# Mutating an antibody Fv against a PEGA domain-containing protein

A glutamine on a β-strand, just ahead of a short glycine loop, marked the site studied on the target, a PEGA domain-containing protein from Rhodospirillales. All structures and outcomes below were computed, and none rests on a binding measurement.

Target sequence: MKTRTLSLLALLALAACTYPTTTVRTVDTRPQLAFANASPTAVLLVNGVSMGPVSSFDGKNRTLQLDRGTHKVEVQDGGRLVFSQSVYLGDDMTKTITLPN

Starting antibody Fv: VH: EVQLLESGGGLVRPGGSLRLSCAASEFTFSDYAMVWVRQAPGKGLEWVSAITDDSEYGYYADSVKSRFTISRDNSKNTLYLQMNSLRAEDTAVYYCARSLPNFLYTFDLWGRGTLVTVSS VL: QSVLTQPPSVSAAPGQKVAVSCSGSSSNIGVGIVSWYQQLPGTAPKLLIYDNNKRASGIPDRFSGSKSGTSATLGITGLQTGDEADYYCGTYDRITVSGVFGGGTRLTVL

Backbone model:
Amino acid sequence: MKTRTLSLLALLALAACTYPTTTVRTVDTRPQLAFANASPTAVLLVNGVSMGPVSSFDGKNRTLQLDRGTHKVEVQDGGRLVFSQSVYLGDDMTKTITLPN
Amino acid sequence: EVQLLESGGGLVRPGGSLRLSCAASEFTFSDYAMVWVRQAPGKGLEWVSAITDDSEYGYYADSVKSRFTISRDNSKNTLYLQMNSLRAEDTAVYYCARSLPNFLYTFDLWGRGTLVTVSS
Amino acid sequence: QSVLTQPPSVSAAPGQKVAVSCSGSSSNIGVGIVSWYQQLPGTAPKLLIYDNNKRASGIPDRFSGSKSGTSATLGITGLQTGDEADYYCGTYDRITVSGVFGGGTRLTVL
Repeated sequence: MKTRTLSLLALLALAACTYPTTTVRTVDTRPQLAFANASPTAVLLVNGVSMGPVSSFDGKNRTLQLDRGTHKVEVQDGGRLVFSQSVYLGDDMTKTITLPN
Repeated sequence: EVQLLESGGGLVRPGGSLRLSCAASEFTFSDYAMVWVRQAPGKGLEWVSAITDDSEYGYYADSVKSRFTISRDNSKNTLYLQMNSLRAEDTAVYYCARSLPNFLYTFDLWGRGTLVTVSS
Repeated sequence: QSVLTQPPSVSAAPGQKVAVSCSGSSSNIGVGIVSWYQQLPGTAPKLLIYDNNKRASGIPDRFSGSKSGTSATLGITGLQTGDEADYYCGTYDRITVSGVFGGGTRLTVL
């Protein structure tokens, strides 16, 4: 009897873990960043953090989702700094940066 | 003549902190990315940290991440390295170096170095 | 240890030639620009070769550099006793987004 009662209370506690905050997140409005003319060997850094190959963020297969605000966007290729700018991104925005040749 | 001159090295106990400075002269400091490279006694060169010309962000070797902070003051032509939570393996001569324009990992000007000793 | 592999030492007589090798991987030498540095005893490093094969200002043409695949080579001809030094290769590593060096090669001129 007590063992079964504890099991029912544990199941109720598990149901409570699905509480109301889960209903808030239906559409993500955070800005998206993409790149055109990317070299296959170029690496993307955002705010000093490497995001991997910049060519993977081509706007077709993937975009990079960022928080609203200004970001330092850098692209390095073979030890050269190919691109370096502060870029503002607003909500519901998709920005495509065309990298220089 | 163009020069880089490091200072701030010395003896410190494990867990201590030091701040290194590098004074630049005879070139336009704000046009160049800058780097710290270290060399442990009897060992080879190790890239430590770099900072862009506009001071926005620093880059770090994994061995020093979260413990070291690179910074610069372009109005004073000075590069800095704040070293916290120092360990015995951080013992080295620390060189300030200038990156060649458009070649971030090629260093065409070096200071004479400053010795940091981390010892009980 | 070092990310790039160099022989610990090389030697040759005055007037002869040597090659100093530097071995890396597809993430560094394979995609990165290689540079070479000379470090005379008790001094700071000095740039010899940049952009794989270009001599820095004031470096005599008996110093040369080349890169093939994931390896690079520093060549020194007409060896002089003043060439006794440690030699380092350096490049970029794409995965760590950092500079990397070889372990250094001690050149002795016998």

Binder residues carry H: for the heavy chain or L: for the light chain, and target residues have no prefix. Numbering is sequential along each chain and follows no antibody scheme.

In the starting model, CDR-H3 met that glutamine, Q76, along with G79 and L81. CDR-H2 lay against L45, N47, G48, K72 and E74, while the light chain covered T41, V43, L45 and the stretch from G78 to R80. Each round mutated the current lead, the best design up to that point, and was judged against it.

## Round 1: H:Y105E

H:Y105E, in CDR-H3, was predicted to be very harmful. The tyrosine had hydrogen-bonded to Q76 and rested on G79, whereas the glutamate variant could not be placed reliably on the target. A flexible, charged side chain was probably a poor substitute for a phenol ring lying against glycine backbone. The starting design remained the lead.

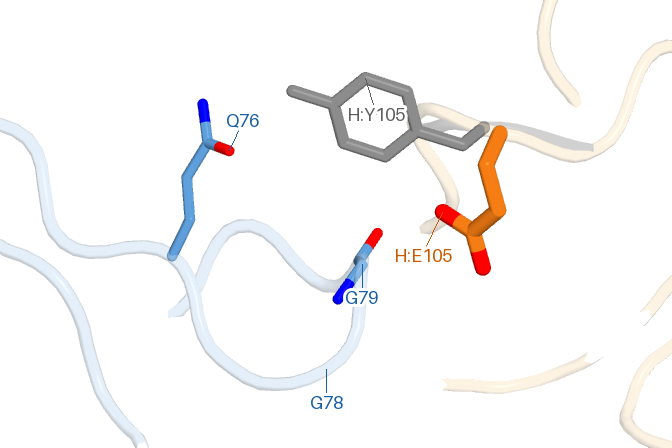
H:Y105E laid onto the lead's pose near Q76, G78 and G79, with the old side chain gray, the new one orange and target residues blue. Each close-up shows one of several predicted models, with close polar atoms joined by dashes; the text goes by what most predictions agree on, which may be fewer bonds.

## Round 2: H:Y57I

The CDR-H2 mutation H:Y57I was predicted to be harmless, but it offered no gain and was not kept. Isoleucine packed against N47, G48 and K72 as tyrosine had, losing only the hydrogen bond to N47. That bond therefore seemed to contribute little.

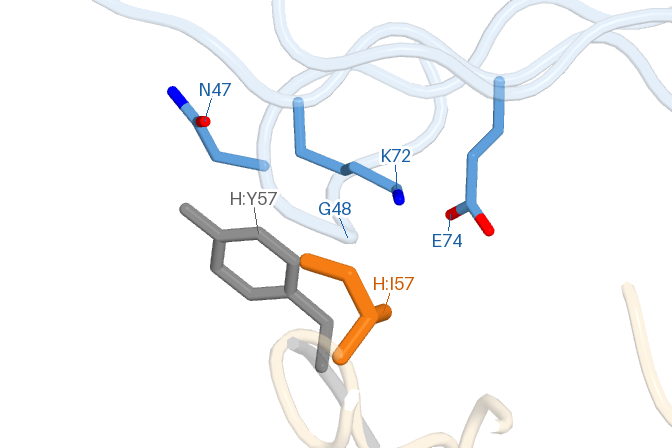
H:Y57I beside target residues N47, G48, K72 and E74.

## Round 3: H:Y59F and H:Y105R

Together, H:Y59F in CDR-H2 and H:Y105R in CDR-H3 were expected to reduce affinity sharply, and both were discarded. H:Y59 had packed against L45 and G48 and hydrogen-bonded to E74 through a hydroxyl that phenylalanine lacks. Arginine meanwhile replaced the ring at Q76 and G79 with a long cationic chain. No dependable complex emerged, and either mutation could have been responsible.

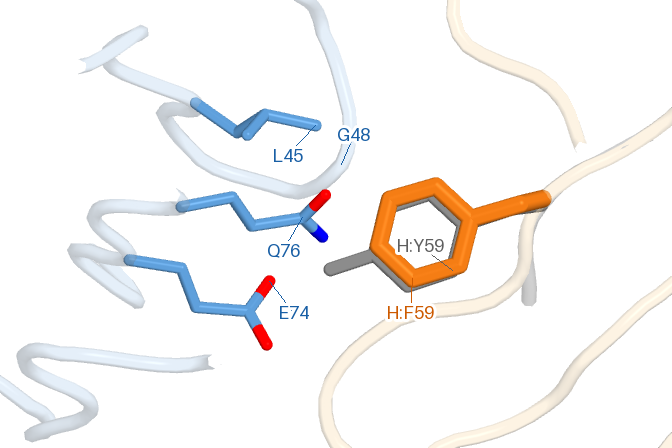
H:Y59F superimposed on the lead's pose, with L45, G48, E74 and Q76.

## Round 4: H:Y59W

On its own, H:Y59W was predicted to be strongly harmful and was rejected. The binding mode became uncertain. Tryptophan is bulkier than tyrosine and cannot reproduce its hydroxyl bond to E74, and the interface as it then stood apparently could not absorb that change.

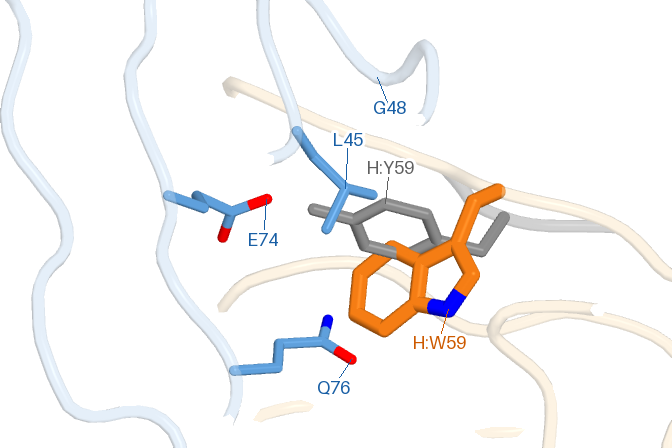
H:Y59W among target residues L45, G48, E74 and Q76.

## Round 5: H:L104D and L:V97K

A large reduction in affinity was expected from H:L104D in CDR-H3 combined with L:V97K in CDR-L3. The leucine had lain against Q76 and L81, with a backbone hydrogen bond to G79, and the valine had touched L45. Charged groups are costly to bury against nonpolar surfaces, which may explain why no convincing complex formed. The effects were not separated, and the lead stood.

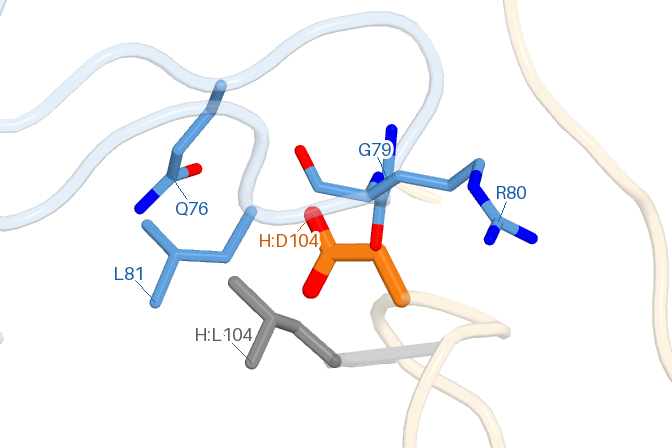
H:L104D overlaid on the lead's pose next to Q76, G79, R80 and L81.

## Round 6: H:Y105G and L:V97L

Pairing H:Y105G with L:V97L was predicted to be severely harmful, so neither advanced. Glycine removed the whole side chain that had met Q76 and G79, and leucine added bulk at the L45 contact. The variant had no trustworthy orientation. Round 1 made the lost tyrosine a plausible cause, although the leucine was not cleared.

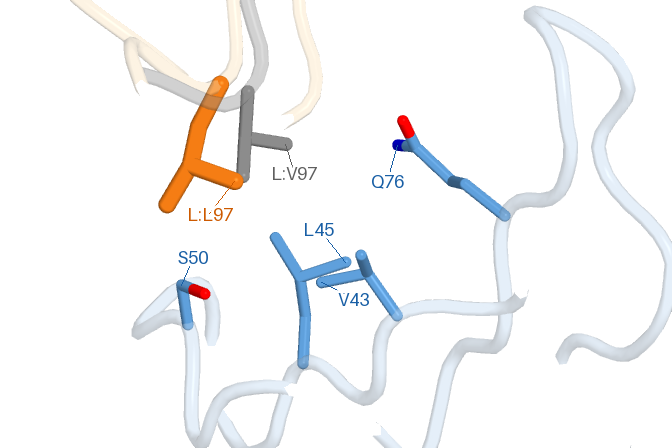
L:V97L placed on the lead's pose, with V43, L45, S50 and Q76.

## Round 7: H:Y57T

H:Y57T was expected to leave affinity about the same, and the lead was retained. Threonine only grazed G48, K72 and E74, giving up the tyrosine's packing and its bond to N47. Elsewhere, H:Y59 left G48 and bonded to Q76, which L:Y92 also reached. These shifts may have compensated, or the ring at H:57 may simply have mattered little.

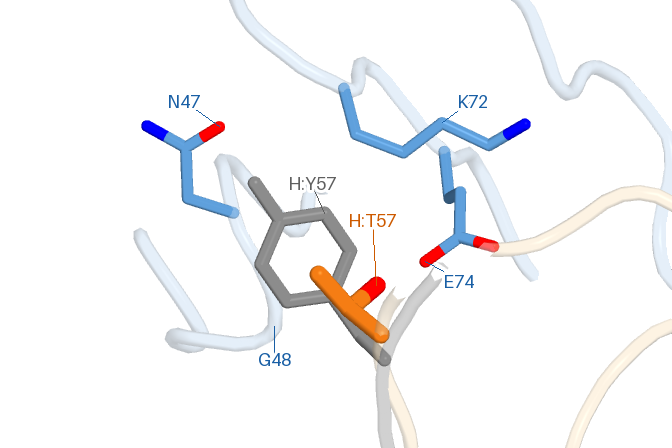
H:Y57T facing N47, G48, K72 and E74.

## Round 8: H:D54L

In CDR-H2, H:D54L was predicted to be harmless, though not helpful enough to be adopted. The salt bridge to K72 gave way to leucine packing against S84, while H:T52 gained a hydrogen bond to E74 and H:Y59 lost contact with G48. The charge pair appeared replaceable, as salt bridges exposed to water often are.

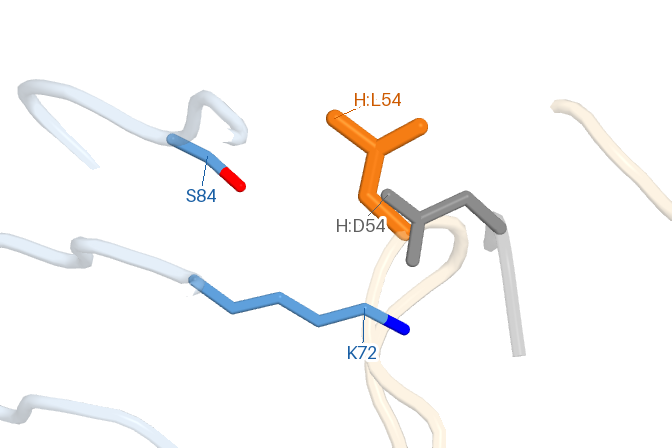
H:D54L with target residues K72 and S84.

## Round 9: H:L104F

Affinity was expected to fall steeply with H:L104F, which was set aside. Although the side chain stayed hydrophobic, no reliable binding mode was found. A rigid aromatic ring may not have fitted the leucine's space against Q76 and L81 without disturbing the backbone bond to G79.

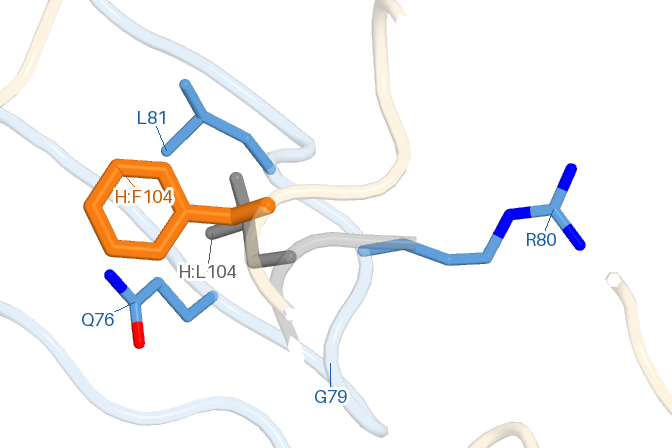
H:L104F near Q76, G79, R80 and L81.

## Round 10: H:T52Q

H:T52Q, in CDR-H2, was predicted to be helpful, and this variant became the current lead. Threonine had scarcely reached E74, whereas glutamine hydrogen-bonded to it. The longer reach toward that strand seemed to outweigh the loss of the H:Y57 bond to N47 and of H:Y59 packing against G48.

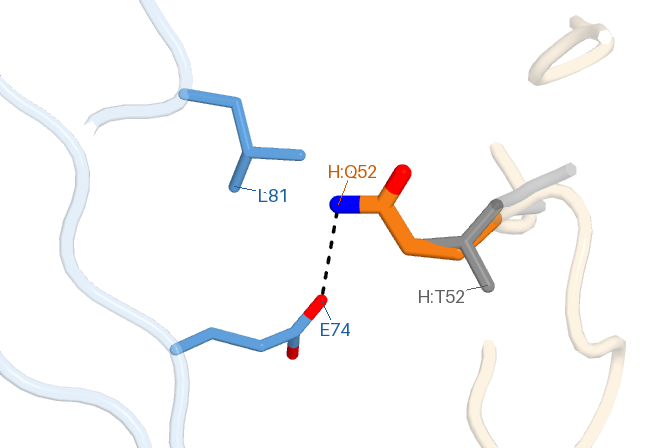
H:T52Q alongside E74 and L81.

## Round 11: H:F103I and L:G32Q

The combination of H:F103I in CDR-H3 and L:G32Q in CDR-L1 was predicted to be highly harmful and was dropped. In the lead, the phenylalanine leaned on R80 and the glycine brushed G78, but the variant could not be positioned with confidence. Losing a ring against arginine, or forcing a side chain into a glycine position, could each have caused this.

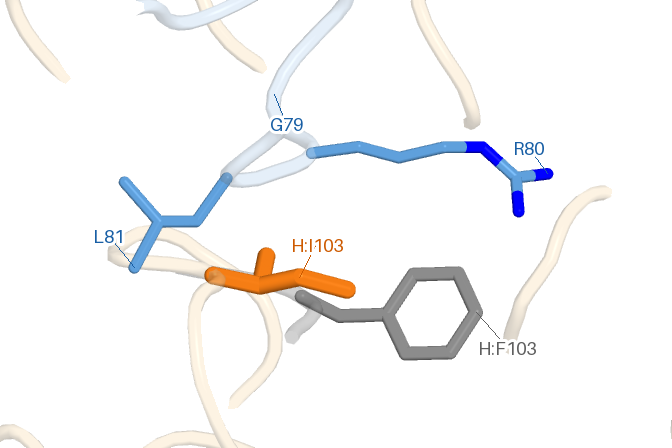
H:F103I superimposed on the lead's pose by G79, R80 and L81.

## Round 12: H:L104I

No real change in affinity was expected from H:L104I, so leucine stayed. Isoleucine preserved the packing against Q76 and L81 and the backbone bond to G79, suggesting that an aliphatic group of this size suited the spot. H:Y59 gained a bond to Q76, while H:Q52 lost its bond to E74 and L:I33 lost its packing against R80.

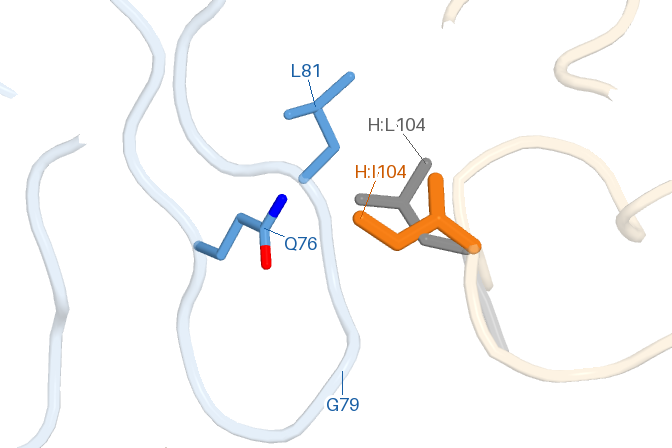
H:L104I with Q76, G79 and L81.

## Round 13: L:Y92W

The CDR-L3 mutation L:Y92W was expected to enhance affinity greatly and joined H:T52Q in the current lead. Tyrosine had covered only G78 and G79. Tryptophan kept those contacts, extended over V43, Q76 and D77, and hydrogen-bonded to Q76. Glycines leave their backbone accessible, so the loop and adjoining strand probably suited a broad, flat indole with its own hydrogen-bond donor.

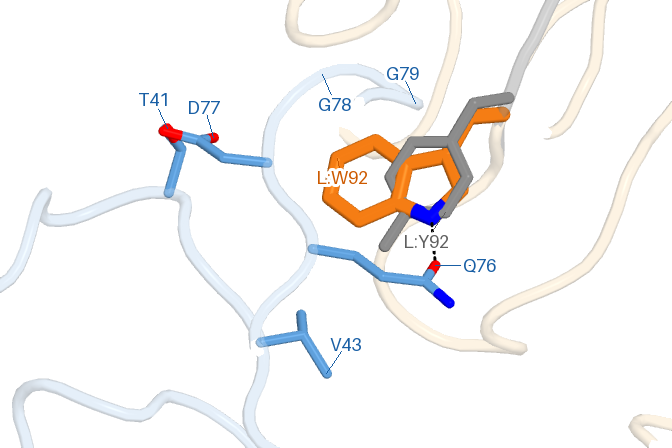
L:Y92W beside T41, V43 and the stretch from Q76 to G79.

## Round 14: H:Y59W and H:F103Y

Made together, H:Y59W and H:F103Y were predicted to be helpful, and both were carried forward. H:W59 stayed against L45 without the bond to E74, and H:Y103 only skimmed G79 and R80, where phenylalanine had packed against R80. H:Q52 gained packing with E74 and L:V97 with V43, while H:Y57 left G48.

These contacts did not clearly explain the gain, and neither mutation could be credited alone. The contrast with round 4 suggested that tryptophan at H:59 depended on its context, which now included H:Q52, H:Y103 and L:W92.

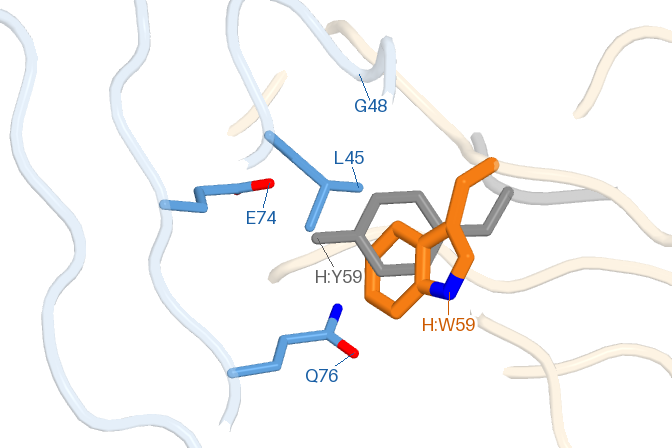
H:Y59W shown with L45, G48, E74 and Q76.

## Round 15: H:Q52L and L:W92T

H:Q52L with L:W92T was predicted to be harmless overall and did not displace the lead. Leucine kept the packing against E74 and L81 without the hydrogen bond. Threonine retained only G78 and G79 from the tryptophan's footprint, and L:R94 lost V43. The contacts did not account for so mild a result after round 13. Leucine may have offset the loss, but it was not tested alone.

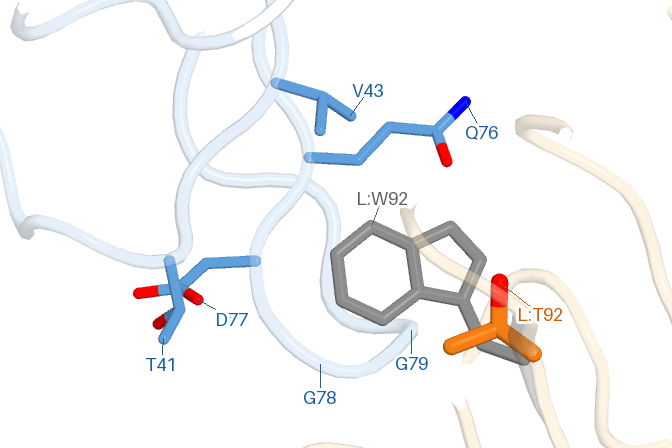
L:W92T near T41, V43 and residues Q76 to G79.

## Round 16: L:D51W

L:D51W, in CDR-L2, was expected to reduce affinity severely and was rejected. The aspartate had made no persistent target contact, so lost contacts could not explain why the complex became uncertain. A bulky indole may have crowded the region near R80 or disturbed neighbouring binder loops.

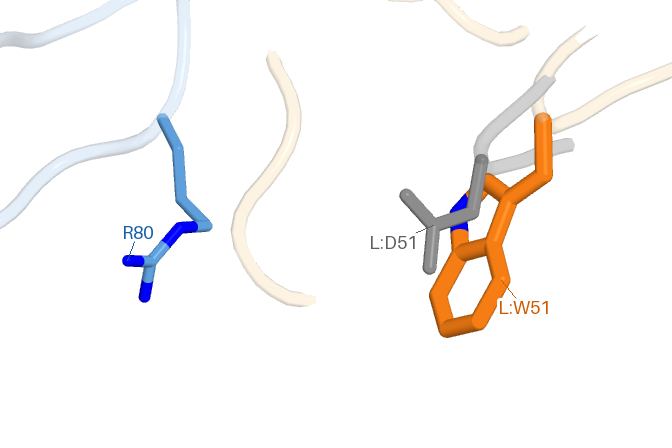
L:D51W and target residue R80.

## Round 17: L:I33V and L:V97G

Combining L:I33V in CDR-L1 with L:V97G was predicted to be very harmful, leaving the lead unchanged. L:V33 kept the backbone bond to G78 but no longer packed against R80, and glycine gave up V43 and L45. L:W92 also lost its bond to Q76. Thinner hydrophobic packing was the likely cause, though each mutation's share was unknown.

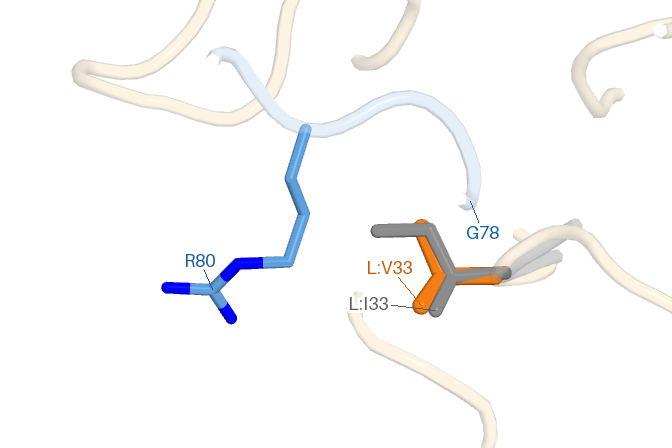
L:I33V next to G78 and R80.

## Round 18: H:Y105F

A large loss of affinity was expected from H:Y105F, and tyrosine was retained. It had packed against Q76 and G79 and hydrogen-bonded to Q76. Removing just the hydroxyl left no credible binding mode, which implied that the ring was insufficient without that bond.

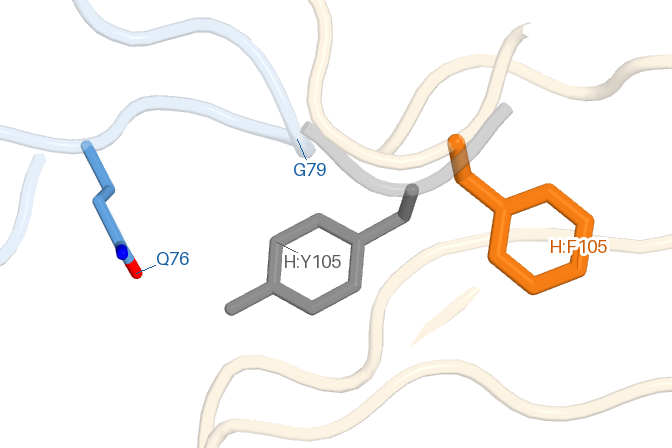
H:Y105F with Q76 and G79.

## The final design

The best design was the lead from round 14, carrying H:T52Q, H:Y59W, H:F103Y and L:Y92W. Its interface was modelled with confidence, and its mutations together were expected to enhance affinity greatly over the start.

Final sequence: VH: EVQLLESGGGLVRPGGSLRLSCAASEFTFSDYAMVWVRQAPGKGLEWVSAIQDDSEYGWYADSVKSRFTISRDNSKNTLYLQMNSLRAEDTAVYYCARSLPNYLYTFDLWGRGTLVTVSS VL: QSVLTQPPSVSAAPGQKVAVSCSGSSSNIGVGIVSWYQQLPGTAPKLLIYDNNKRASGIPDRFSGSKSGTSATLGITGLQTGDEADYYCGTWDRITVSGVFGGGTRLTVL

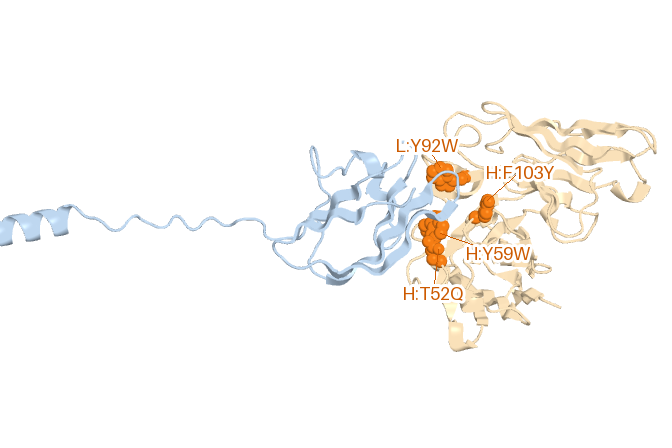
The final complex, with the target pale blue, the binder pale orange and side chains that differ from the start as orange spheres.

## What the target wants from a binder

The predictions favored a binder built around Q76 and the G78–G79 loop. They called for tyrosine at H:105, hydroxyl included, and leucine or isoleucine at H:104 against Q76 and L81. Tryptophan at L:92 gave the largest gain, although threonine was tolerated alongside H:Q52L. Backbone hydrogen bonds from H:N102 to L81, H:L104 to G79 and L:I33 to G78 completed this core.

Around it, the models favored a side chain at H:52 long enough to reach E74, such as glutamine, and retention of the aliphatic packing by L:I33 and L:V97. H:59 supplied an aromatic ring against L45, with tryptophan succeeding only in the company of other mutations. H:54 and H:57 tolerated the replacements tried.

The predictions argued against replacing H:Y105, or placing phenylalanine at H:104 or tryptophan at L:51. Charges at H:104 and L:97, smaller side chains at L:33 and L:97, and H:F103I with L:G32Q were also disfavored, though only as pairs.